The starting design is a 77-residue minibinder against a RiboL-PSP-HEPN domain-containing protein.

Target sequence: MISADLLQTYHSQLDGLKEVVRASAERSTIEPPDALFYENQNVFIKSYLVSACSILEAFIQDIASEYMLSIQGRINSANLPHNFVAWVAGHEKSTSEFKPFVGAKIRKDISDMISPNYWKTMKAFERIGIDISKPEVVAFKDYVVSIVEKRNKIVHHNDEASDLSFNDIIDAIDQFRAYTQCVFNAVVADPHLGGAT

Starting design: SFEESLDSIADFFLEIRPKQDEKFIASFIKQNFGFYLLAGLKKAKSEEEKEENRKIYEEKLDEALEKLKEMKKKLAQ

Predicted structure:
Amino acid sequence: MISADLLQTYHSQLDGLKEVVRASAERSTIEPPDALFYENQNVFIKSYLVSACSILEAFIQDIASEYMLSIQGRINSANLPHNFVAWVAGHEKSTSEFKPFVGAKIRKDISDMISPNYWKTMKAFERIGIDISKPEVVAFKDYVVSIVEKRNKIVHHNDEASDLSFNDIIDAIDQFRAYTQCVFNAVVADPHLGGAT
Amino acid sequence: SFEESLDSIADFFLEIRPKQDEKFIASFIKQNFGFYLLAGLKKAKSEEEKEENRKIYEEKLDEALEKLKEMKKKLAQ
Repeated sequence: MISADLLQTYHSQLDGLKEVVRASAERSTIEPPDALFYENQNVFIKSYLVSACSILEAFIQDIASEYMLSIQGRINSANLPHNFVAWVAGHEKSTSEFKPFVGAKIRKDISDMISPNYWKTMKAFERIGIDISKPEVVAFKDYVVSIVEKRNKIVHHNDEASDLSFNDIIDAIDQFRAYTQCVFNAVVADPHLGGAT
Repeated sequence: SFEESLDSIADFFLEIRPKQDEKFIASFIKQNFGFYLLAGLKKAKSEEEKEENRKIYEEKLDEALEKLKEMKKKLAQ
């Protein structure tokens, strides 16, 4: 079962980051401007963009993990024979075991694929059985891809981020807040989680 | 200076209203120090200057995180 408390945790982190960004923006516009922010805006902007993407990534990881734990619990409760499941799934070359089927390794493989990039997020959820490509999620696709690509250039190519402002970071945080809500709604609405669907 | 800039960055994050938990604020200090170090290393003209900047970075990071820990302890009282 996936709780709204999980979503609220990450919304609180996004809200906290937004307040940090606002404080930085205020320091750059006072009279006289704070020299730290006047001379080093790019350093702060790069840091805040990376932070926003890290919060998004942590949210995606946590919600995917909670979903997988729910499915794992249902598989374990079904008490399915290992060999029967392996045969049906087409993994007949696996080692024969007269034990209940356990899917713990599948969780590890999925968590290694987690990324804030929309396409990688969609593929990770597809692997675990959720279609997150609802219209309300897809509406954020191009924006999220764009922001995450900018983060990647900053981290991997030391991009100066000279085309970004503190307000652009605030906008990204607001977009990520709405995007995480839409992803959460898509996950919890999935018939495999809903139980009585 | 590099050292003075790290002090100013730490002071900013310690000054911000701390409704966020210690771990959350610590992550901003660590990350901003990290990006400022990268900028300093890119501008450094020698391996000796790079190593000095790394030493200053590590010392100032530890100092800032201890200040945060003490500040959060006082606020919990």

All structures here are predicted, and every binding outcome is computed from them rather than measured. Target residues are always marked as such; all others are the binder's.

Two binder helices lie against a mostly helical surface. On helix 1, S8 and I9 touch target L36, F12 sits among target A23, S24, R27 and F37, and F13 meets target F44 and Y48. E15 forms a salt bridge with target R27, and I16 rests on target V20.

On helix 2, F24 lies against target Q13 and G16, and F28 against target L17 and V20. Q31 and N32 hydrogen-bond to target S47, while F35 covers target K46, S47, V50 and I154. Y36 touches target V43, and K42 pairs with target E160.

## Round 1: S8->E

S8, on helix 1, touches target L36. Swapped into the starting design, S8->E boosts predicted binding, and the variant becomes the template, the best design so far and the base for further edits.

E8 gives up that contact and sits near the like-charged target D34, while F28 loses target V20. These contacts do not explain the gain.

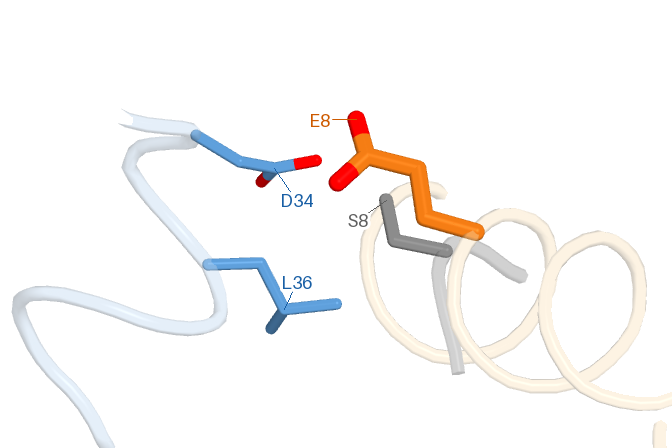
S8->E beside target D34 and L36, with the old side chain in gray, the new one in orange and target residues in blue. The close-ups each come from a single predicted structure, whose polar contacts are dashed; the text counts only contacts that most of the models share.

## Round 2: F12->M

The F12 ring on helix 1 nestles among target A23, S24, R27 and F37. The predicted effect of F12->M on binding is strongly negative, and F12 stays.

The variant cannot be placed reliably on the target. A flexible methionine may fill this site less securely than a rigid ring.

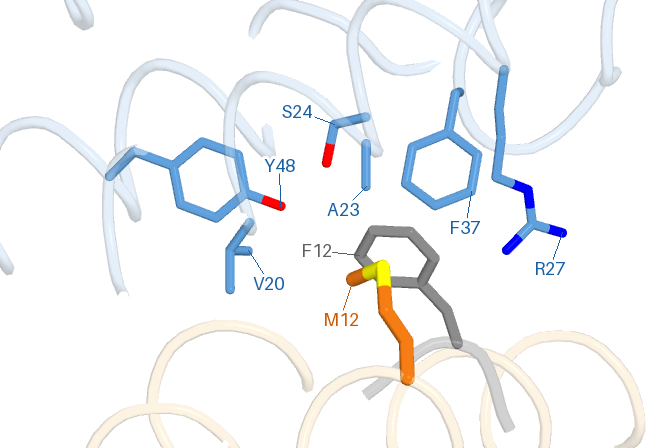
F12->M among target V20, A23, S24, R27, F37 and Y48.

## Round 3: F35->E

F35, on helix 2, covers target K46, S47, V50 and I154. In the modelled complex, F35->E is an affinity-reducing change and is not kept.

E35 forms a salt bridge with target K46 and still touches target S47, and F28 regains target V20. The new ion pair apparently does not repay the lost nonpolar contact with target V50 and I154.

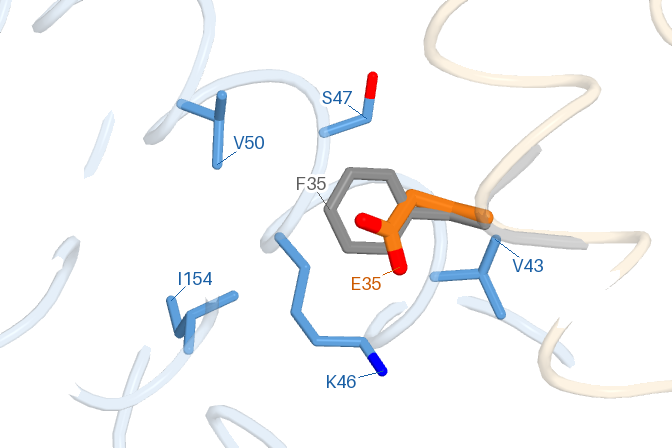
F35->E with target V43, K46, S47, V50 and I154.

## Round 4: F12->L

Leucine replaces the ring that meets target A23, S24, R27 and F37. Computed for F12->L: much weaker binding to the target. The template is unchanged.

No dependable bound structure emerges. Since leucine is also nonpolar, hydrophobicity alone seems insufficient here.

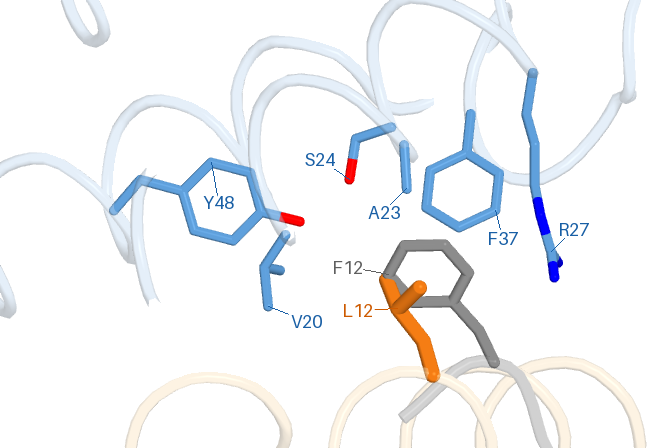
F12->L with target V20, A23, S24, R27, F37 and Y48.

## Round 5: F35->H

This edit puts a smaller, more polar ring where F35 contacts target K46, S47, V50 and I154. Swapped into the template, F35->H severely impairs predicted binding, so F35 remains.

The variant's position on the target is uncertain. Histidine may be a poor partner for the nonpolar target V50 and I154, despite being aromatic.

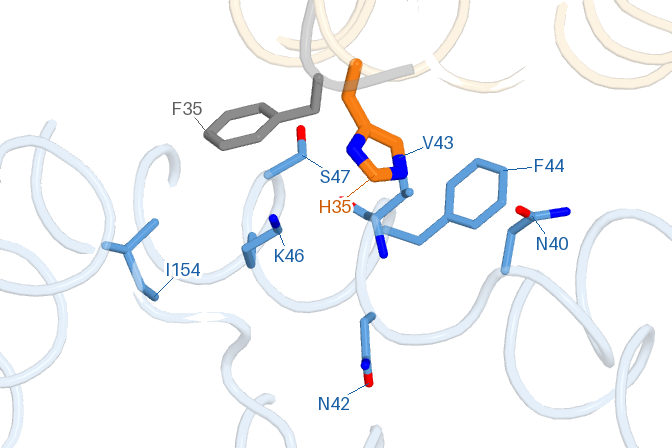
F35->H laid onto the template's pose, near target residues including V43, K46, S47 and I154.

## Round 6: Q31->N

Q31, on helix 2, hydrogen-bonds to target S51 and to the side chain and backbone of target S47, and touches target V50. The predicted effect of Q31->N on binding is positive, and N31 joins the template.

N31 keeps only the bond to target S51, while E8 now touches target L36. The shorter amide may make its bond with less strain or less loss of freedom. A richer set of hydrogen bonds need not mean a better design.

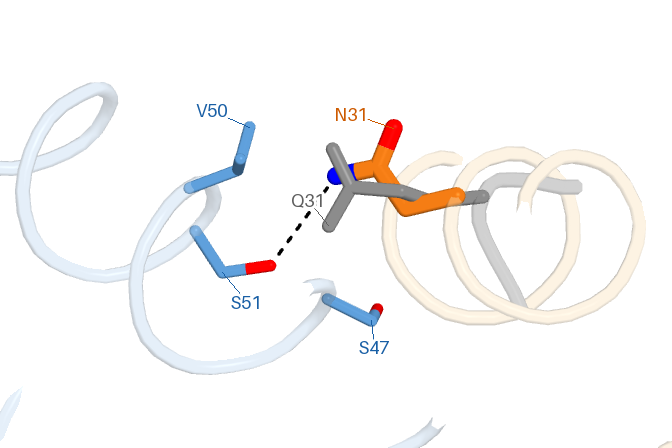
Q31->N beside target S47, V50 and S51.

## Round 7: E8->M

E8 lies against target L36 and close to target D34. For the binder in complex with the target, E8->M is predicted to reduce affinity sharply, and E8 is retained.

M8 still touches target L36 and removes the pairing of like charges. N31 gains contact with target S47, and Y36 loses target L36. Glutamate outdoes both serine and methionine, perhaps through longer-range attraction to target R27, though these contacts do not establish that.

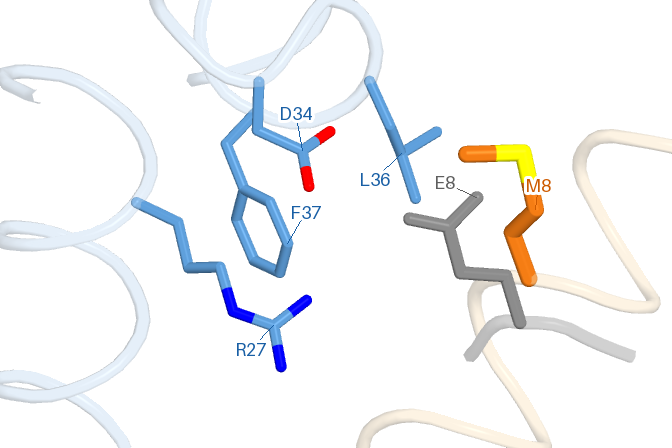
E8->M with target R27, D34, L36 and F37.

## Round 8: F24->E

In the template, F24 on helix 2 rests against target Q13 and I55. Computed for F24->E: far weaker binding. The edit is dropped.

The prediction settles on no trustworthy arrangement. A likely cause is the exchange of a broad nonpolar surface for a charge beside target I55.

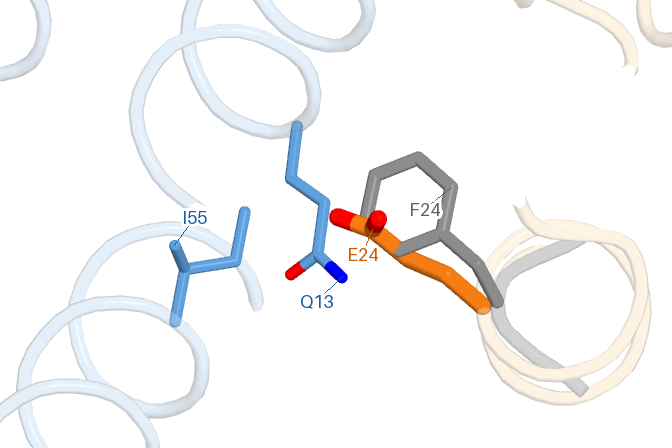
F24->E laid onto the template's pose, with target Q13 and I55.

## Round 9: F28->A

F28, on helix 2, contacts target L17 and V20. Introduced into the template, F28->A impairs modelled binding and is set aside.

A28 only grazes target S47. F24 shifts from target Q13 and I55 to target L17 and V20, and Q20 meets target G16. Alanine seems to leave a gap that draws F24 away from its own partners.

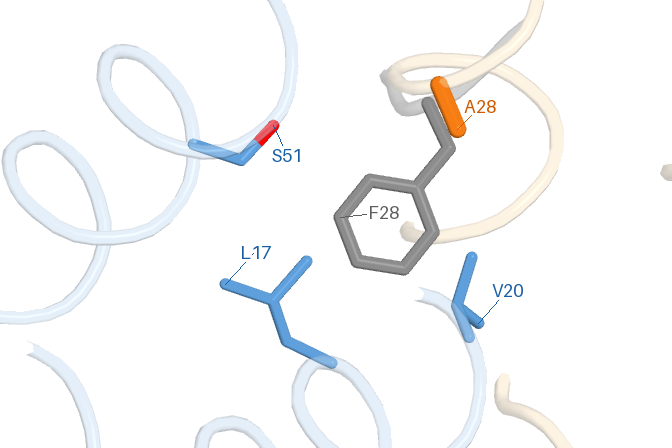
F28->A with target L17, V20 and S51.

## Round 10: I16->K

I16, on helix 1, rests on target V20. The expected effect of I16->K on binding is roughly neutral, and the template keeps I16.

K16 makes only glancing contact with target A23, while Y36 picks up target N40. The isoleucine contact appears dispensable, possibly because lysine can turn its charge toward solvent.

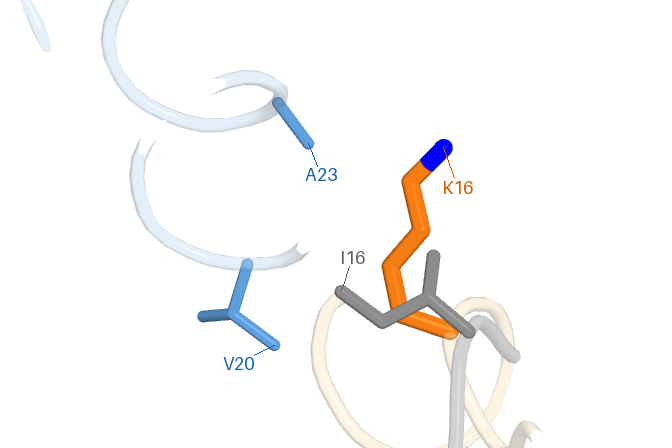
I16->K next to target V20 and A23.

## Round 11: F35->T

Threonine replaces the ring spanning target K46, S47, V50 and I154. In the modelled complex, F35->T is a strongly affinity-reducing change, and F35 stays.

There is no reliable structure to read contacts from. Threonine is probably too short to cover this patch, and it is also a weak helix former.

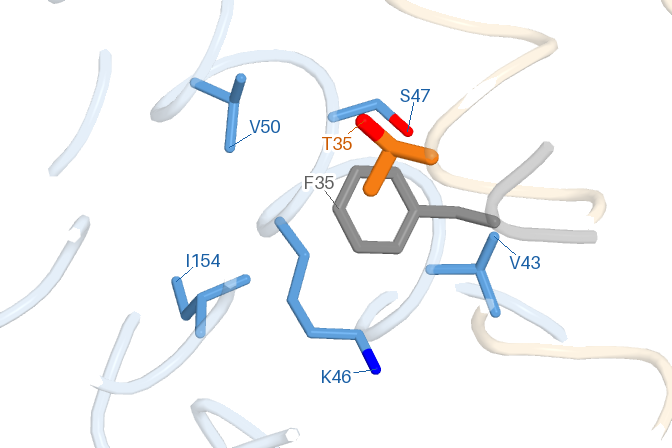
F35->T among target V43, K46, S47, V50 and I154.

## Round 12: R17->L

R17 sits in the loop after helix 1 and has no consistent contact with the target. Computed for R17->L: tighter binding. L17 is carried forward.

The leucine settles against target G16 and V20. I16 also reaches target E19, and N31 adds hydrogen bonds to the side chain and backbone of target S47. Glycine leaves the target helix exposed, so leucine plausibly fits close to it and extends the nonpolar interface.

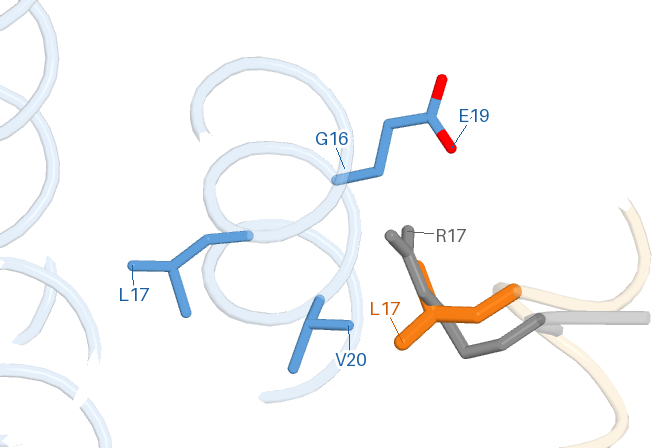
R17->L facing target G16, L17, E19 and V20.

## Round 13: F12->I

F12 now touches target V20 as well as target A23, S24, R27 and F37. Swapped into the template, F12->I leaves predicted binding about the same, and F12 is kept.

I12 holds only target R27 and F37. The salt bridge to target R27 passes from E15 to E8, F28 gains target V20 and Y48, and I16 loses target A23. These shifts may offset the smaller side chain. Methionine and leucine were tried on an earlier template, so the tolerance could reflect either isoleucine's shape or the intervening edits.

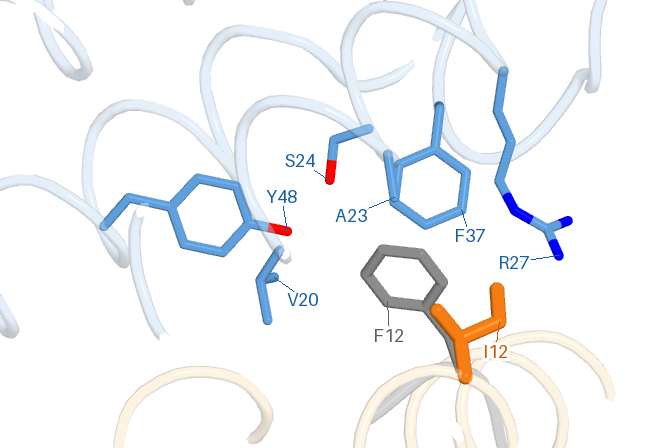
F12->I among target V20, A23, S24, R27, F37 and Y48.

## Round 14: F12->W

A larger aromatic takes the place of F12 against target V20, A23, S24, R27 and F37. The computed effect of F12->W on binding is negative, and the template stands.

W12 keeps all those partners. Its neighbours rearrange as they do with isoleucine, but F13 also loses target Y48. The extra bulk may disturb the surrounding fit.

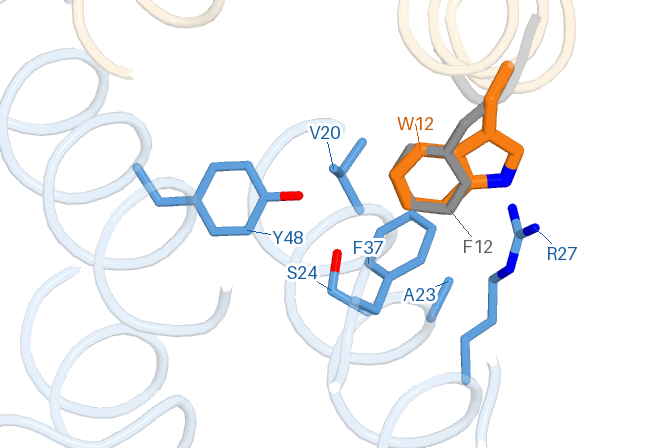
F12->W with target V20, A23, S24, R27, F37 and Y48.

## Round 15: F28->V

In this template, F28 touches target L17 and S51. For the binder in complex with the target, F28->V is predicted to enhance affinity, and V28 enters the template.

V28 just brushes target S47 and S51, and N31 loses its bonds to target S47. K42 is no longer close to the like-charged target K46. The contacts explain little of the gain. Valine may relieve crowding while filling enough space to hold F24 in place, which alanine did not do on an earlier template.

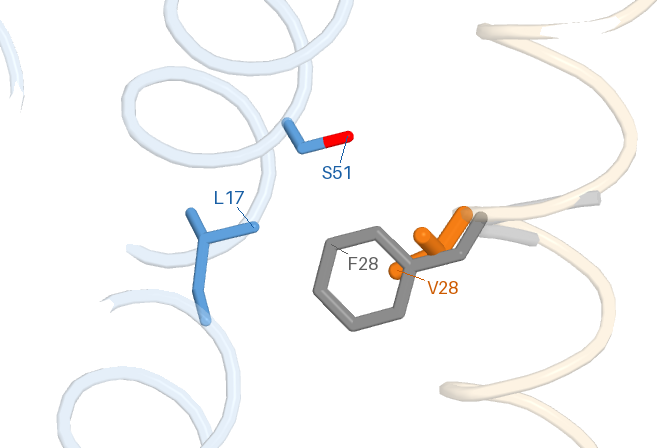
F28->V beside target L17 and S51.

## Round 16: N31->H

N31 hydrogen-bonds to target S51. Computed for N31->H: essentially unaltered binding. N31 stays.

H31 preserves that bond and adds contact with target V50. Either side chain seems able to supply the polar partner that target S51 accepts.

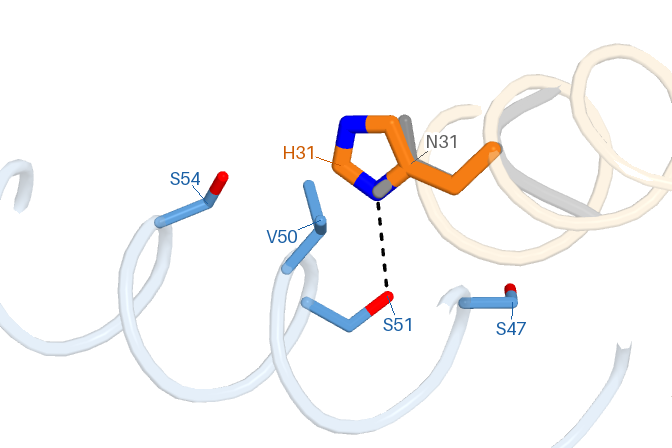
N31->H with target S47, V50, S51 and S54.

## Round 17: F35->R

F35 still lies across target K46, S47, V50 and I154. Placed in the template, F35->R does not appreciably alter predicted binding and is not adopted.

R35 touches target S47 and I154, and hydrogen-bonds to target N158 and the backbone of target I154. These bonds may balance the loss of target V50 and the nearby positive charge of target K46. Arginine has a reach that glutamate, histidine and threonine lack, although they were tried on earlier templates.

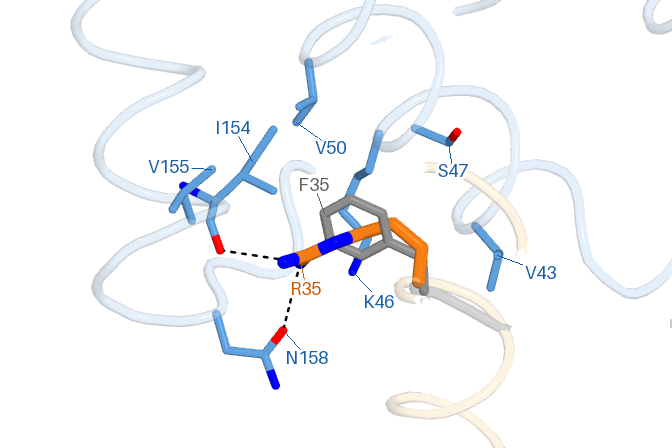
F35->R with target V43, K46, S47, V50, I154, V155 and N158.

## Round 18: F24->L

F24 bridges target Q13 and I55. The predicted effect of F24->L on binding is negative, so F24 remains.

L24 touches target Q13 and G16 but misses target I55. Elsewhere, F13 replaces I9 on target F44, Q20 gains target G16 and N31 gains target S47, while F12 loses target V20 and I16 loses target E19. Together with the glutamate result, this suggests that the position needs both nonpolar character and the ring's reach.

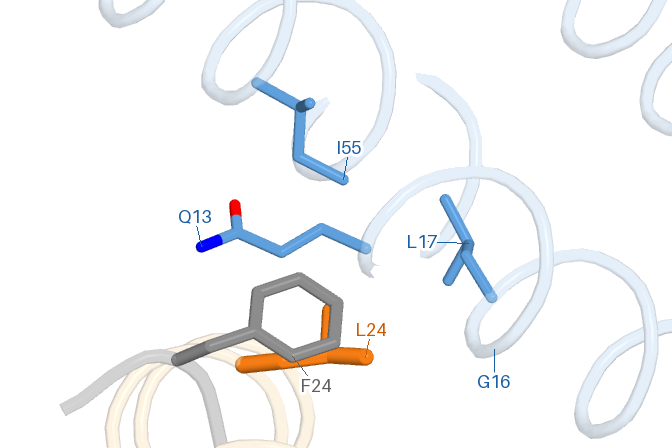
F24->L with target Q13, G16, L17 and I55.

## The resulting design

The best design carries S8->E, R17->L, F28->V and Q31->N. Its interface is modelled with confidence, and its predicted binding is far better than that of the start.

Final design: SFEESLDEIADFFLEILPKQDEKFIASVIKNNFGFYLLAGLKKAKSEEEKEENRKIYEEKLDEALEKLKEMKKKLAQ

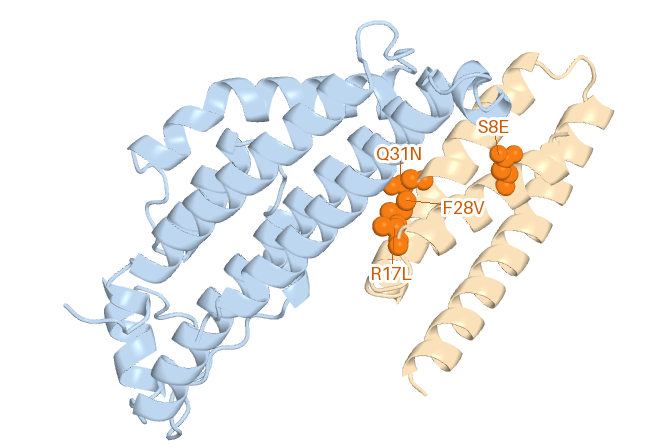
The whole final complex, with the target in pale blue, the binder in pale orange and the side chains that differ from the start as orange spheres.

## What the target wants

The predictions favor phenylalanine anchors at binder positions 12, 24 and 35. F12 fills the site from target V20 to target R27 and F37, F24 reaches target Q13 and I55, and F35 covers target V50 and I154. On later templates, isoleucine at 12 and arginine at 35 each do about as well.

Around these anchors, the predictions favor glutamate at 8, leucine at 17 over target G16 and V20, a compact valine at 28, and asparagine or histidine at 31 to bond with target S51. Position 16 tolerates lysine. I9, F13, E15, Q20, N32, Y36 and K42 also contact the target, but their importance is untested.

The choices to avoid, on predicted binding, are methionine at 8; methionine, leucine or tryptophan at 12; glutamate or leucine at 24; alanine at 28; and shorter polar side chains at 35, even one that forms a salt bridge with target K46.